Mutating a nanobody against a clostridial DUF1893 protein

The site on this target, a DUF1893 domain-containing protein from Clostridia, posed a mixed chemical problem. Its helices presented tyrosine, valine and methionine side chains beside charged ones, with loops supplying further polar groups. A binder had to cover the greasy parts without stranding the polar ones, which give up water when buried.

Target sequence: MNKQLTDLEIAKDLLYQENLTICIVKNGSVIHKSNQKGIYPMYEAITEKYQQLGGASVADRVIGRAAAMLNVYANTQDVFSEIVSKSAETILHNNEINLSYNQSVPYIKNRSQDDLCPIEKISSKVADTDYVILMSKIKEFLISVKILQEN

Starting nanobody sequence: QVQLQESGGGLVQPGGSLTLSCAASGYTLSNYNDGWFRQAPGKENEGVAAILTNGGRRTYADSVKGRFTISRDNAKDTVYLRMNSLKPEDTAIYYCASYKWDKPLNTFIQYWGQGTQVTVSS

In silico complex, binder last:
């Protein structure tokens, strides 16, 4: 018997069909999608759509510690990633967010594979429940790399 | 006029319990994320527990999980932190805070209490 696709199945299908980096689905509808790399798409989902994110399903190609903390902050329900870091896996598990993934790694590295991803470095210094501090540091980073504009 | 006021701090022996209260006025507490934070001497402020508006999810720092419980009474606009099995390392000033992302200002609106001292003496 075939059933309706779950929100997570829809999010995963769209992730690949549309070559996205993230897709967020709730009640059968896409509430957020992006093909931008890094933490910005999840940050944007929170700053624009926080109240809609609770109970949503997220397909996100790479989830490190910061993205995991933001999923907890948003109270998402089901998460898929191609790559998840060990600390992200622990954070999602400890907060009862259902996680599936292709690969677990010790930590998220930069594109050159010779150092930690900048956001992984930032989040390693932020406690698990310090969402205001995390968001502020992400904002500072995004300004520093010219994704956001300083006022 | 927005205000947050903590109460319930004090001196307690190791293994003891305390309940902190945080009374809010001038806004609707349930429209904000609410949290408890603490600062020990010579250390940075750290988050202890939070109740998030999105689904009412409660989160805890690993160091207090299983010992501390956050709760909220919306009729009284009050957030509580019940602290059991207290240890000397829990000694700190405890602050409550409410926070909500403000899209026009592109930052958090944050309201902070003045803090209440918790001392766990050996």

Residues are numbered sequentially along each chain, not by an antibody scheme. All structures and binding changes here were computed, and none was measured in the lab. Each design was made from the running best and compared with it, and every mutation was in the binder.

1. Thr53 to Ile, in CDR2, strengthened predicted binding. The threonine had only grazed the target's Tyr50 and Gln51, whereas isoleucine packed against both. Both side chains branch at the beta carbon, so the swap probably kept the local shape while adding hydrocarbon to lay against the tyrosine ring. The binder's Asn54 stopped packing on target Asn75, evidently an affordable loss. This design became the running best.

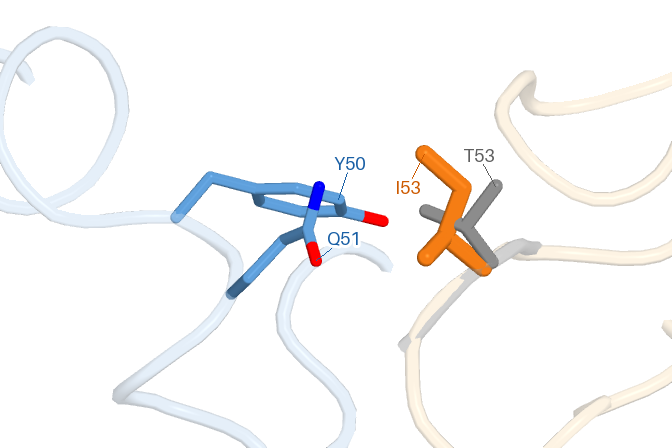
Thr53 to Ile beside target Tyr50 and Gln51, with the old side chain gray, the new one orange and target residues blue. In every panel, a dashed line is a polar contact in that particular model; the text goes by what most predictions agree on, which may be fewer bonds.

2. Asn54 to Ile, in CDR2, made the binder far less sticky in the model, with no reliable bound pose. The asparagine had hydrogen-bonded to the backbone of target Tyr50 and Ala74 and packed against those residues and target Gly54, while its own backbone bonded to target Asn75. Isoleucine is similar in size but has no amide, so it probably could not satisfy the target's backbone groups.

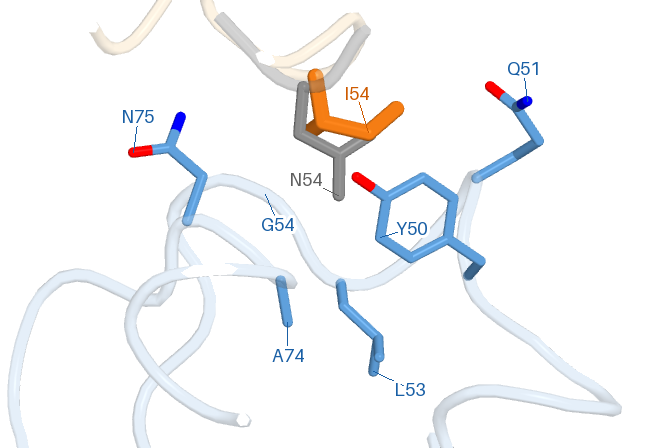
Asn54 to Ile among target Tyr50, Gly54, Ala74 and Asn75.

3. Trp101 to Gly and Asn106 to Gln, both in CDR3, sharply diminished predicted binding and left no trustworthy pose. The tryptophan had rested on target Thr47 and Met135, and Asn106 had bonded through its backbone to target Lys139. Removing a whole indole seemed the likelier cause, since glutamine has the same backbone to offer, but this design could not separate the two.

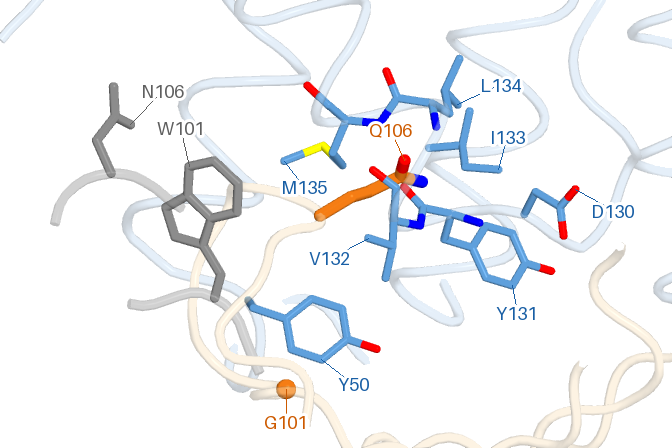
The Trp101 to Gly and Asn106 to Gln variant laid onto the earlier design's pose, with target residues including Tyr50, Tyr131, Val132 and Met135.

4. For Leu105 to Phe, in CDR3, my one-word summary of the prediction was neutral. Leucine had made no consistent contact, and phenylalanine only brushed target Lys139 and Asn151. A larger hydrophobic side chain presumably gains little when it has almost nothing to pack against. The mutation was not kept.

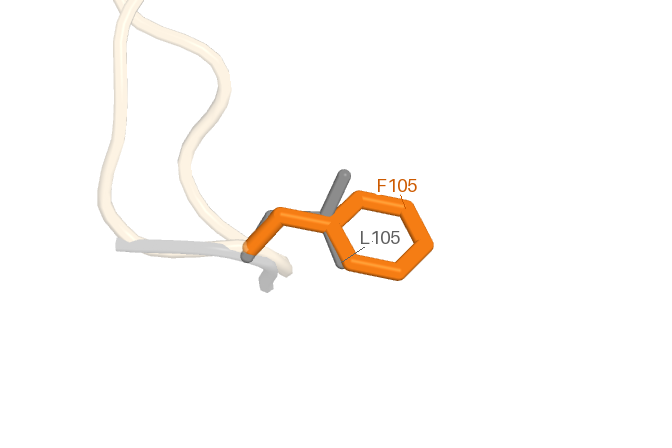
Leu105 to Phe, with no target residue near enough to be drawn.

5. Predicted affinity after Trp101 to Thr was far lower, and the model could not place the binder with confidence. This time the loss of the tryptophan stood alone. Its broad, flat ring system had covered both Thr47 and Met135 of the target, a span that a short, partly polar threonine probably could not bridge.

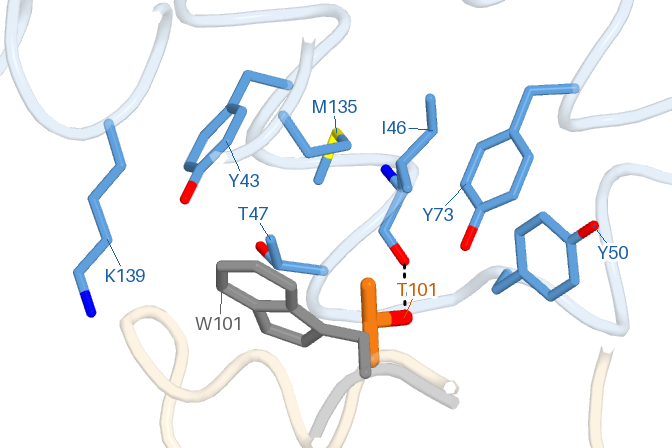
Trp101 to Thr with target Tyr43, Thr47, Tyr50 and Met135.

6. My reading of the prediction was that Asn54 to Ile with Trp101 to Ile greatly weakened binding. No dependable pose emerged. The pair removed the amide that bonded to the backbone of target Tyr50 and Ala74, along with the indole on target Thr47 and Met135. Since Asn54 to Ile had done as much alone, this said little about isoleucine at 101.

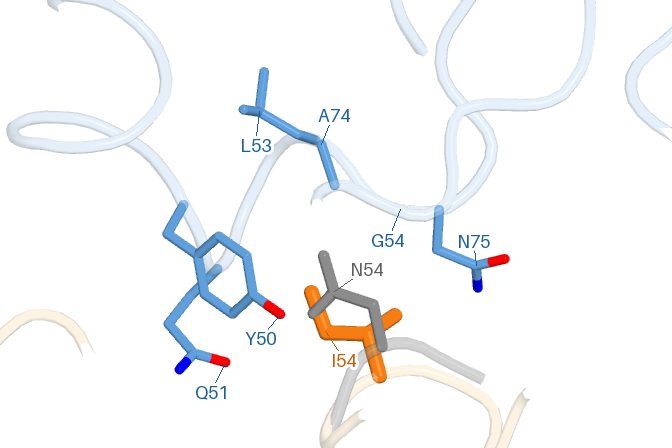
Asn54 to Ile in the double mutant, near target Tyr50, Gly54, Ala74 and Asn75.

7. Arg57 to Met in CDR2, together with Phe108 to Trp in CDR3, left the modelled binder much less sticky and without a convincing pose. The arginine had packed on target Val72 and Asn75 and hydrogen-bonded to target Asn75 and the backbone of target Asn95. Methionine keeps a long chain but lacks those donors. Phe108 had sat against target Tyr73, Val132 and Met135, where tryptophan may have been too large. Either mutation could have been responsible.

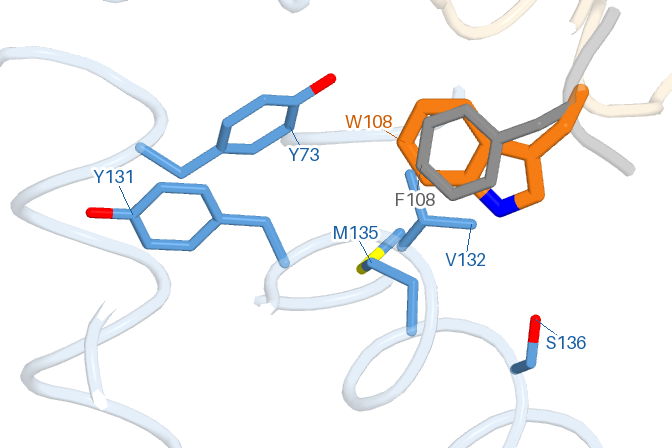
Phe108 to Trp against target Tyr73, Tyr131, Val132 and Met135.

8. Asp34 to Asn in CDR1, with Ile53 back to Thr, diminished predicted binding. Position 34 made no stable contact in either form. Thr53 hydrogen-bonded to target Gln51 in place of the isoleucine's packing on target Tyr50 and Gln51, and the binder's Arg57 gained a bond to the backbone of target Thr76. The new hydrogen bonds thus did not rescue the design. Design 1 pointed to lost packing as the cause, though an indirect effect from position 34 remained possible.

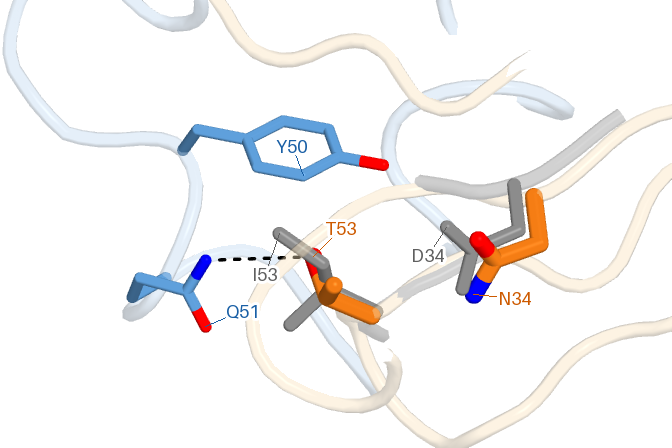
Ile53 to Thr, made together with Asp34 to Asn, beside target Tyr50 and Gln51.

9. Phe108 to Val came out, in a word, worse in the prediction, and by a wide margin. The binder no longer had a well-defined pose. Valine is hydrophobic too, but it was probably too short to reach target Tyr73, Val132 and Met135 together as the phenyl ring had. Greasiness alone did not seem to be enough here.

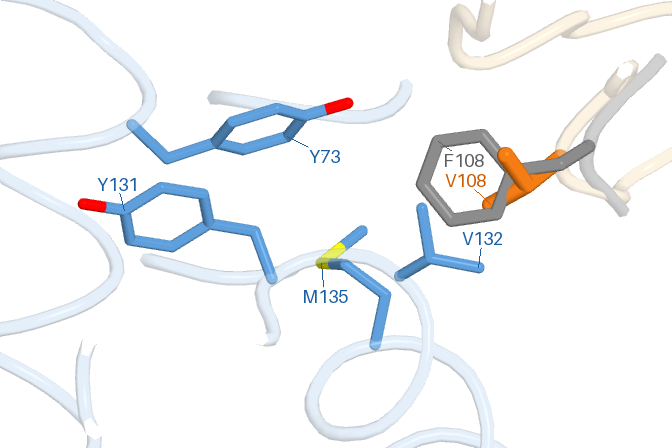
Phe108 to Val with target Tyr73, Tyr131, Val132 and Met135.

10. Computed affinity following Asn54 to Val was much lower. Here a pose survived, which made the losses visible. Valine packed on target Tyr50 and Asn75 and kept the backbone bond to the latter, but the hydrogen bonds to the backbone of target Tyr50 and Ala74 were gone. The binder's Ile53 also lost its packing on target Gln51. Along with the isoleucine result, this suggested that the amide anchored the loop, although both replacements also introduced beta branching, which the loop may not have tolerated.

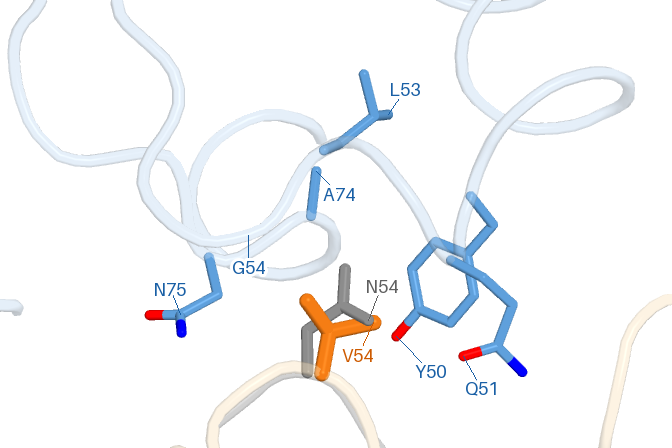
Asn54 to Val among target Tyr50, Gln51, Ala74 and Asn75.

11. Ile53 to Leu with Thr59 to Phe, both in CDR2, was predicted to weaken binding severely, and no credible pose was found. Leucine moved the branch point of a side chain that had packed on target Tyr50 and Gln51. Thr59 had lain in light contact with target Val72, Asn95, Thr129 and Tyr131, so a phenyl ring there may have run out of room. The blame could not be assigned to either alone.

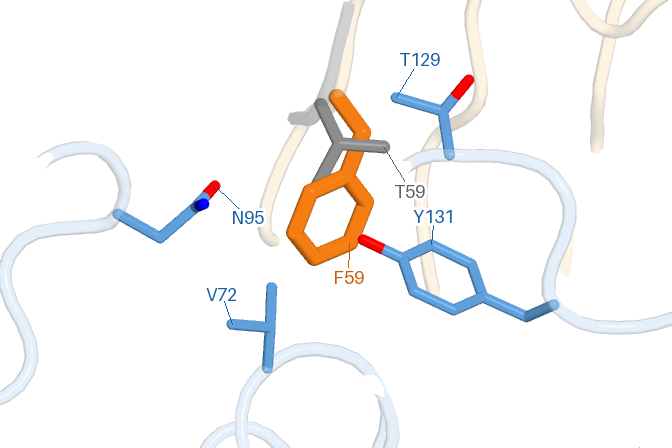
Thr59 to Phe near target Val72, Asn95, Thr129 and Tyr131.

12. In the model, Tyr99 to Met in CDR3 rendered the binder far less sticky, and its placement became unreliable. The tyrosine had packed only on target Val132, so the contacts did not fully explain so large an effect. Possibly the rigid ring also supported the shape of CDR3 in a way that flexible methionine could not.

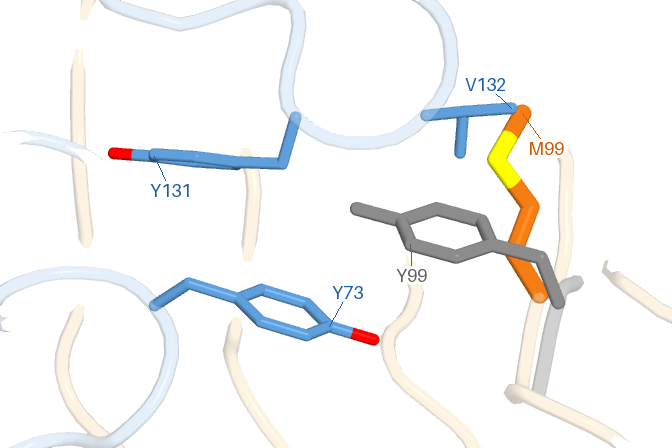
Tyr99 to Met with target Tyr73, Tyr131 and Val132.

13. With Ile53 to Trp and the CDR3 mutation Lys103 to His, predicted binding fell steeply and the pose became uncertain. Lys103 had packed against target Glu48 and formed a salt bridge with it. Histidine is shorter and mostly uncharged at neutral pH, making it a doubtful substitute. Tryptophan, meanwhile, put much more bulk where isoleucine had met target Tyr50 and Gln51. Both explanations were plausible, and neither was isolated.

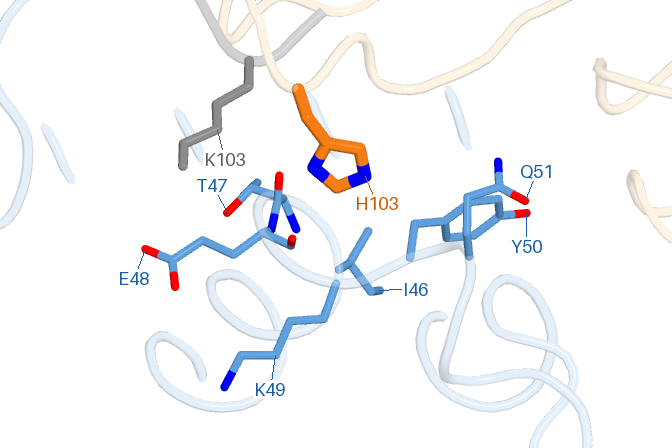
Lys103 to His near target Thr47, Glu48 and Gln51.

14. My short verdict on Leu52 to Arg in CDR2 plus Gln110 to Asn in CDR3 was much worse, as computed. The model settled on no firm pose. Leu52 had packed on target Tyr73 and Tyr131, while Gln110 had merely skimmed target Val132. I suspected the cost of burying a long, charged side chain in the leucine's place, but the two mutations were only tried together.

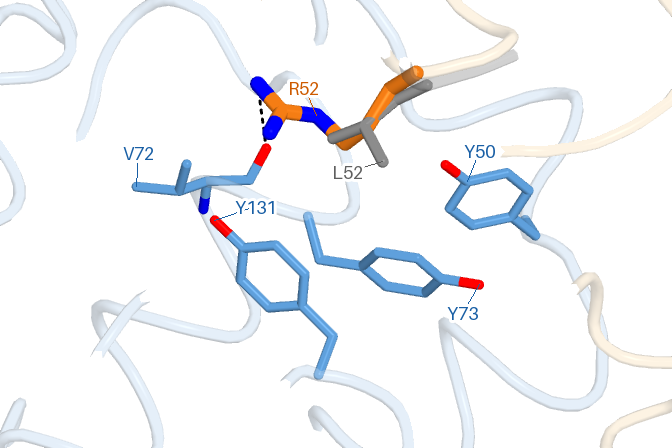
Leu52 to Arg among target Tyr50, Val72, Tyr73 and Tyr131.

15. Modelled affinity after Thr59 to Met dropped a long way, again without a reliable pose. The threonine's slight contacts with target Val72, Asn95, Thr129 and Tyr131 hardly accounted for that. As phenylalanine had also appeared here in a design that fared badly, I inferred that the space suited a small residue. The hydroxyl may have mattered too, since it had bonded to target Tyr131 in the starting design.

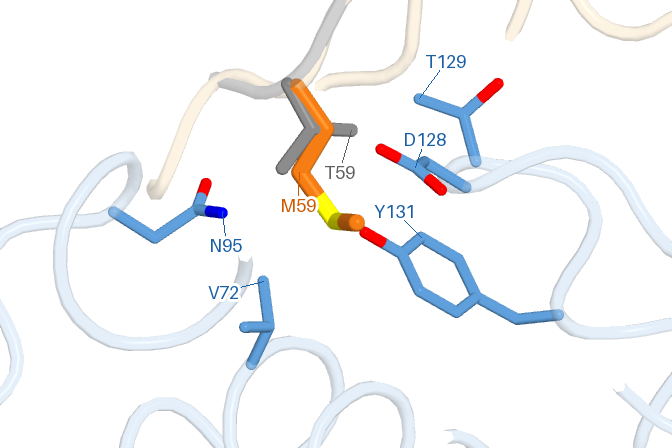
The Thr59 to Met variant laid onto the earlier design's pose, near target Val72, Asn95, Thr129 and Tyr131.

16. Gly55 to Leu in CDR2, with Asn106 to Gly, strengthened predicted binding. The binder's Gly55 had scarcely reached target Asn75, whereas leucine packed on target Gly54, a loop residue with no side chain to shield its backbone. Gly106 kept the hydrogen bond to target Lys139, which came from the binder's backbone and needed no side chain. The new packing was the visible gain, but extra flexibility at 106 could also have helped. Both mutations were carried into the new running best.

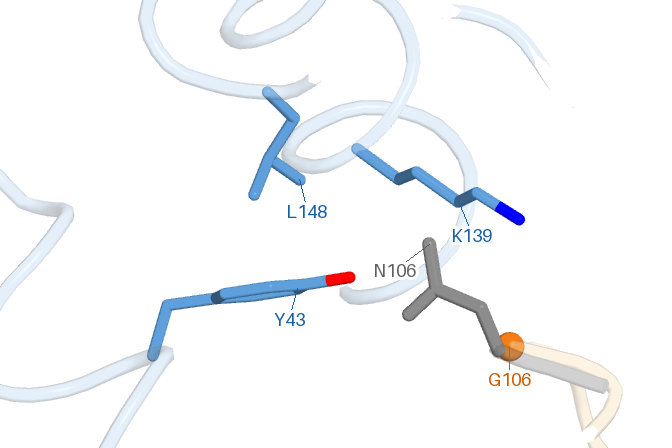
Asn106 to Gly with target Tyr43, Lys139 and Leu148.

17. Leu55 to Tyr made the binder much less sticky in the prediction. Tyrosine still packed on target Gly54, added packing on target Gly55, and hydrogen-bonded to the backbone of target Gly54. These contacts did not explain the decline. Perhaps the rigid ring fitted only at some cost to the loop's geometry. Leucine stayed.

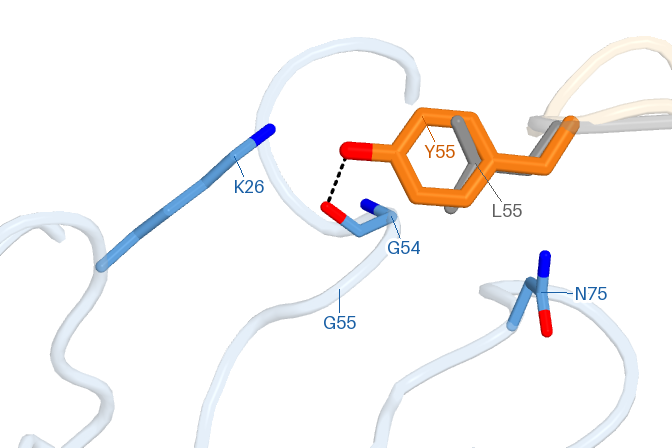
Leu55 to Tyr near target Lys26, Gly54, Gly55 and Asn75.

18. Tyr99 to Phe enhanced predicted binding. Both rings packed on target Val132, so no new contact accounted for the gain. The tyrosine hydroxyl had made no steady hydrogen bond to the target, and removing it may have spared the cost of burying a polar group. Set beside the methionine result, this suggested that the ring was the useful part. The mutation was kept.

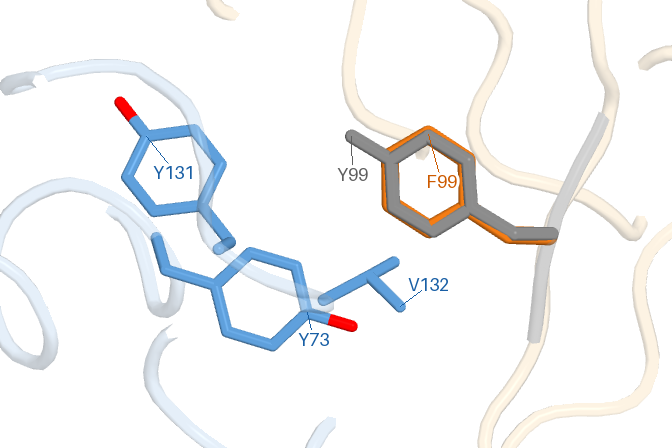
Tyr99 to Phe with target Tyr73, Tyr131 and Val132.

Design 18 was the best overall, carrying Thr53 to Ile, Gly55 to Leu, Tyr99 to Phe and Asn106 to Gly. It was predicted to bind far better than the starting nanobody, and its interface was modelled with confidence.

Final nanobody sequence: QVQLQESGGGLVQPGGSLTLSCAASGYTLSNYNDGWFRQAPGKENEGVAAILINLGRRTYADSVKGRFTISRDNAKDTVYLRMNSLKPEDTAIYYCASFKWDKPLGTFIQYWGQGTQVTVSS

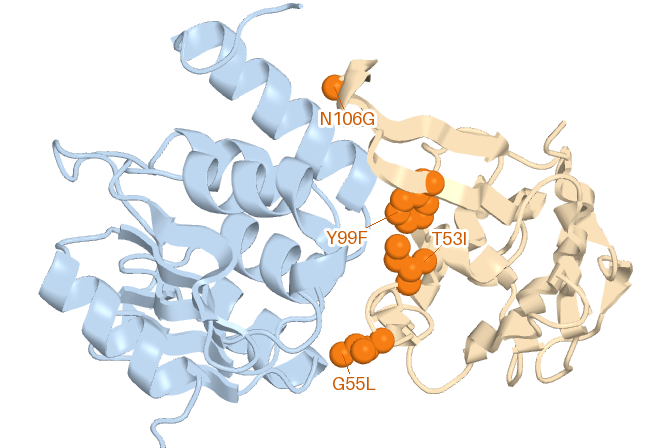
The final complex, with the target pale blue, the binder pale orange and the side chains that differ from the start shown as orange spheres.

For this target, the predictions favored aromatic CDR3 side chains on the helical surface: Trp101 over target Tyr43, Thr47 and Met135, Phe108 against target Tyr73, Val132 and Met135, and Phe99 on target Val132. In CDR2 they favored Asn54, bonded to the backbone of target Tyr50 and Ala74, flanked by medium-sized aliphatic residues, with Ile53 on target Tyr50 and Gln51 and Leu55 on target Gly54. Position 59 did best as threonine, and position 106 could make its bond to target Lys139 without a side chain.

The best model also retained Leu52 on target Tyr73, Arg57 bonded around target Asn75, and the salt bridge from Lys103 to target Glu48, though none of these was mutated alone. Asn33's hydrogen bonds to target Tyr50 and Tyr73 went untested, as did the like-charge pairing of the binder's Asp62 with target Asp128. The predictions argued against shrinking the aromatics at 101 and 108, giving up the ring at 99, replacing the amide at 54 with a branched hydrocarbon, and adding bulk at 59 or tyrosine at 55.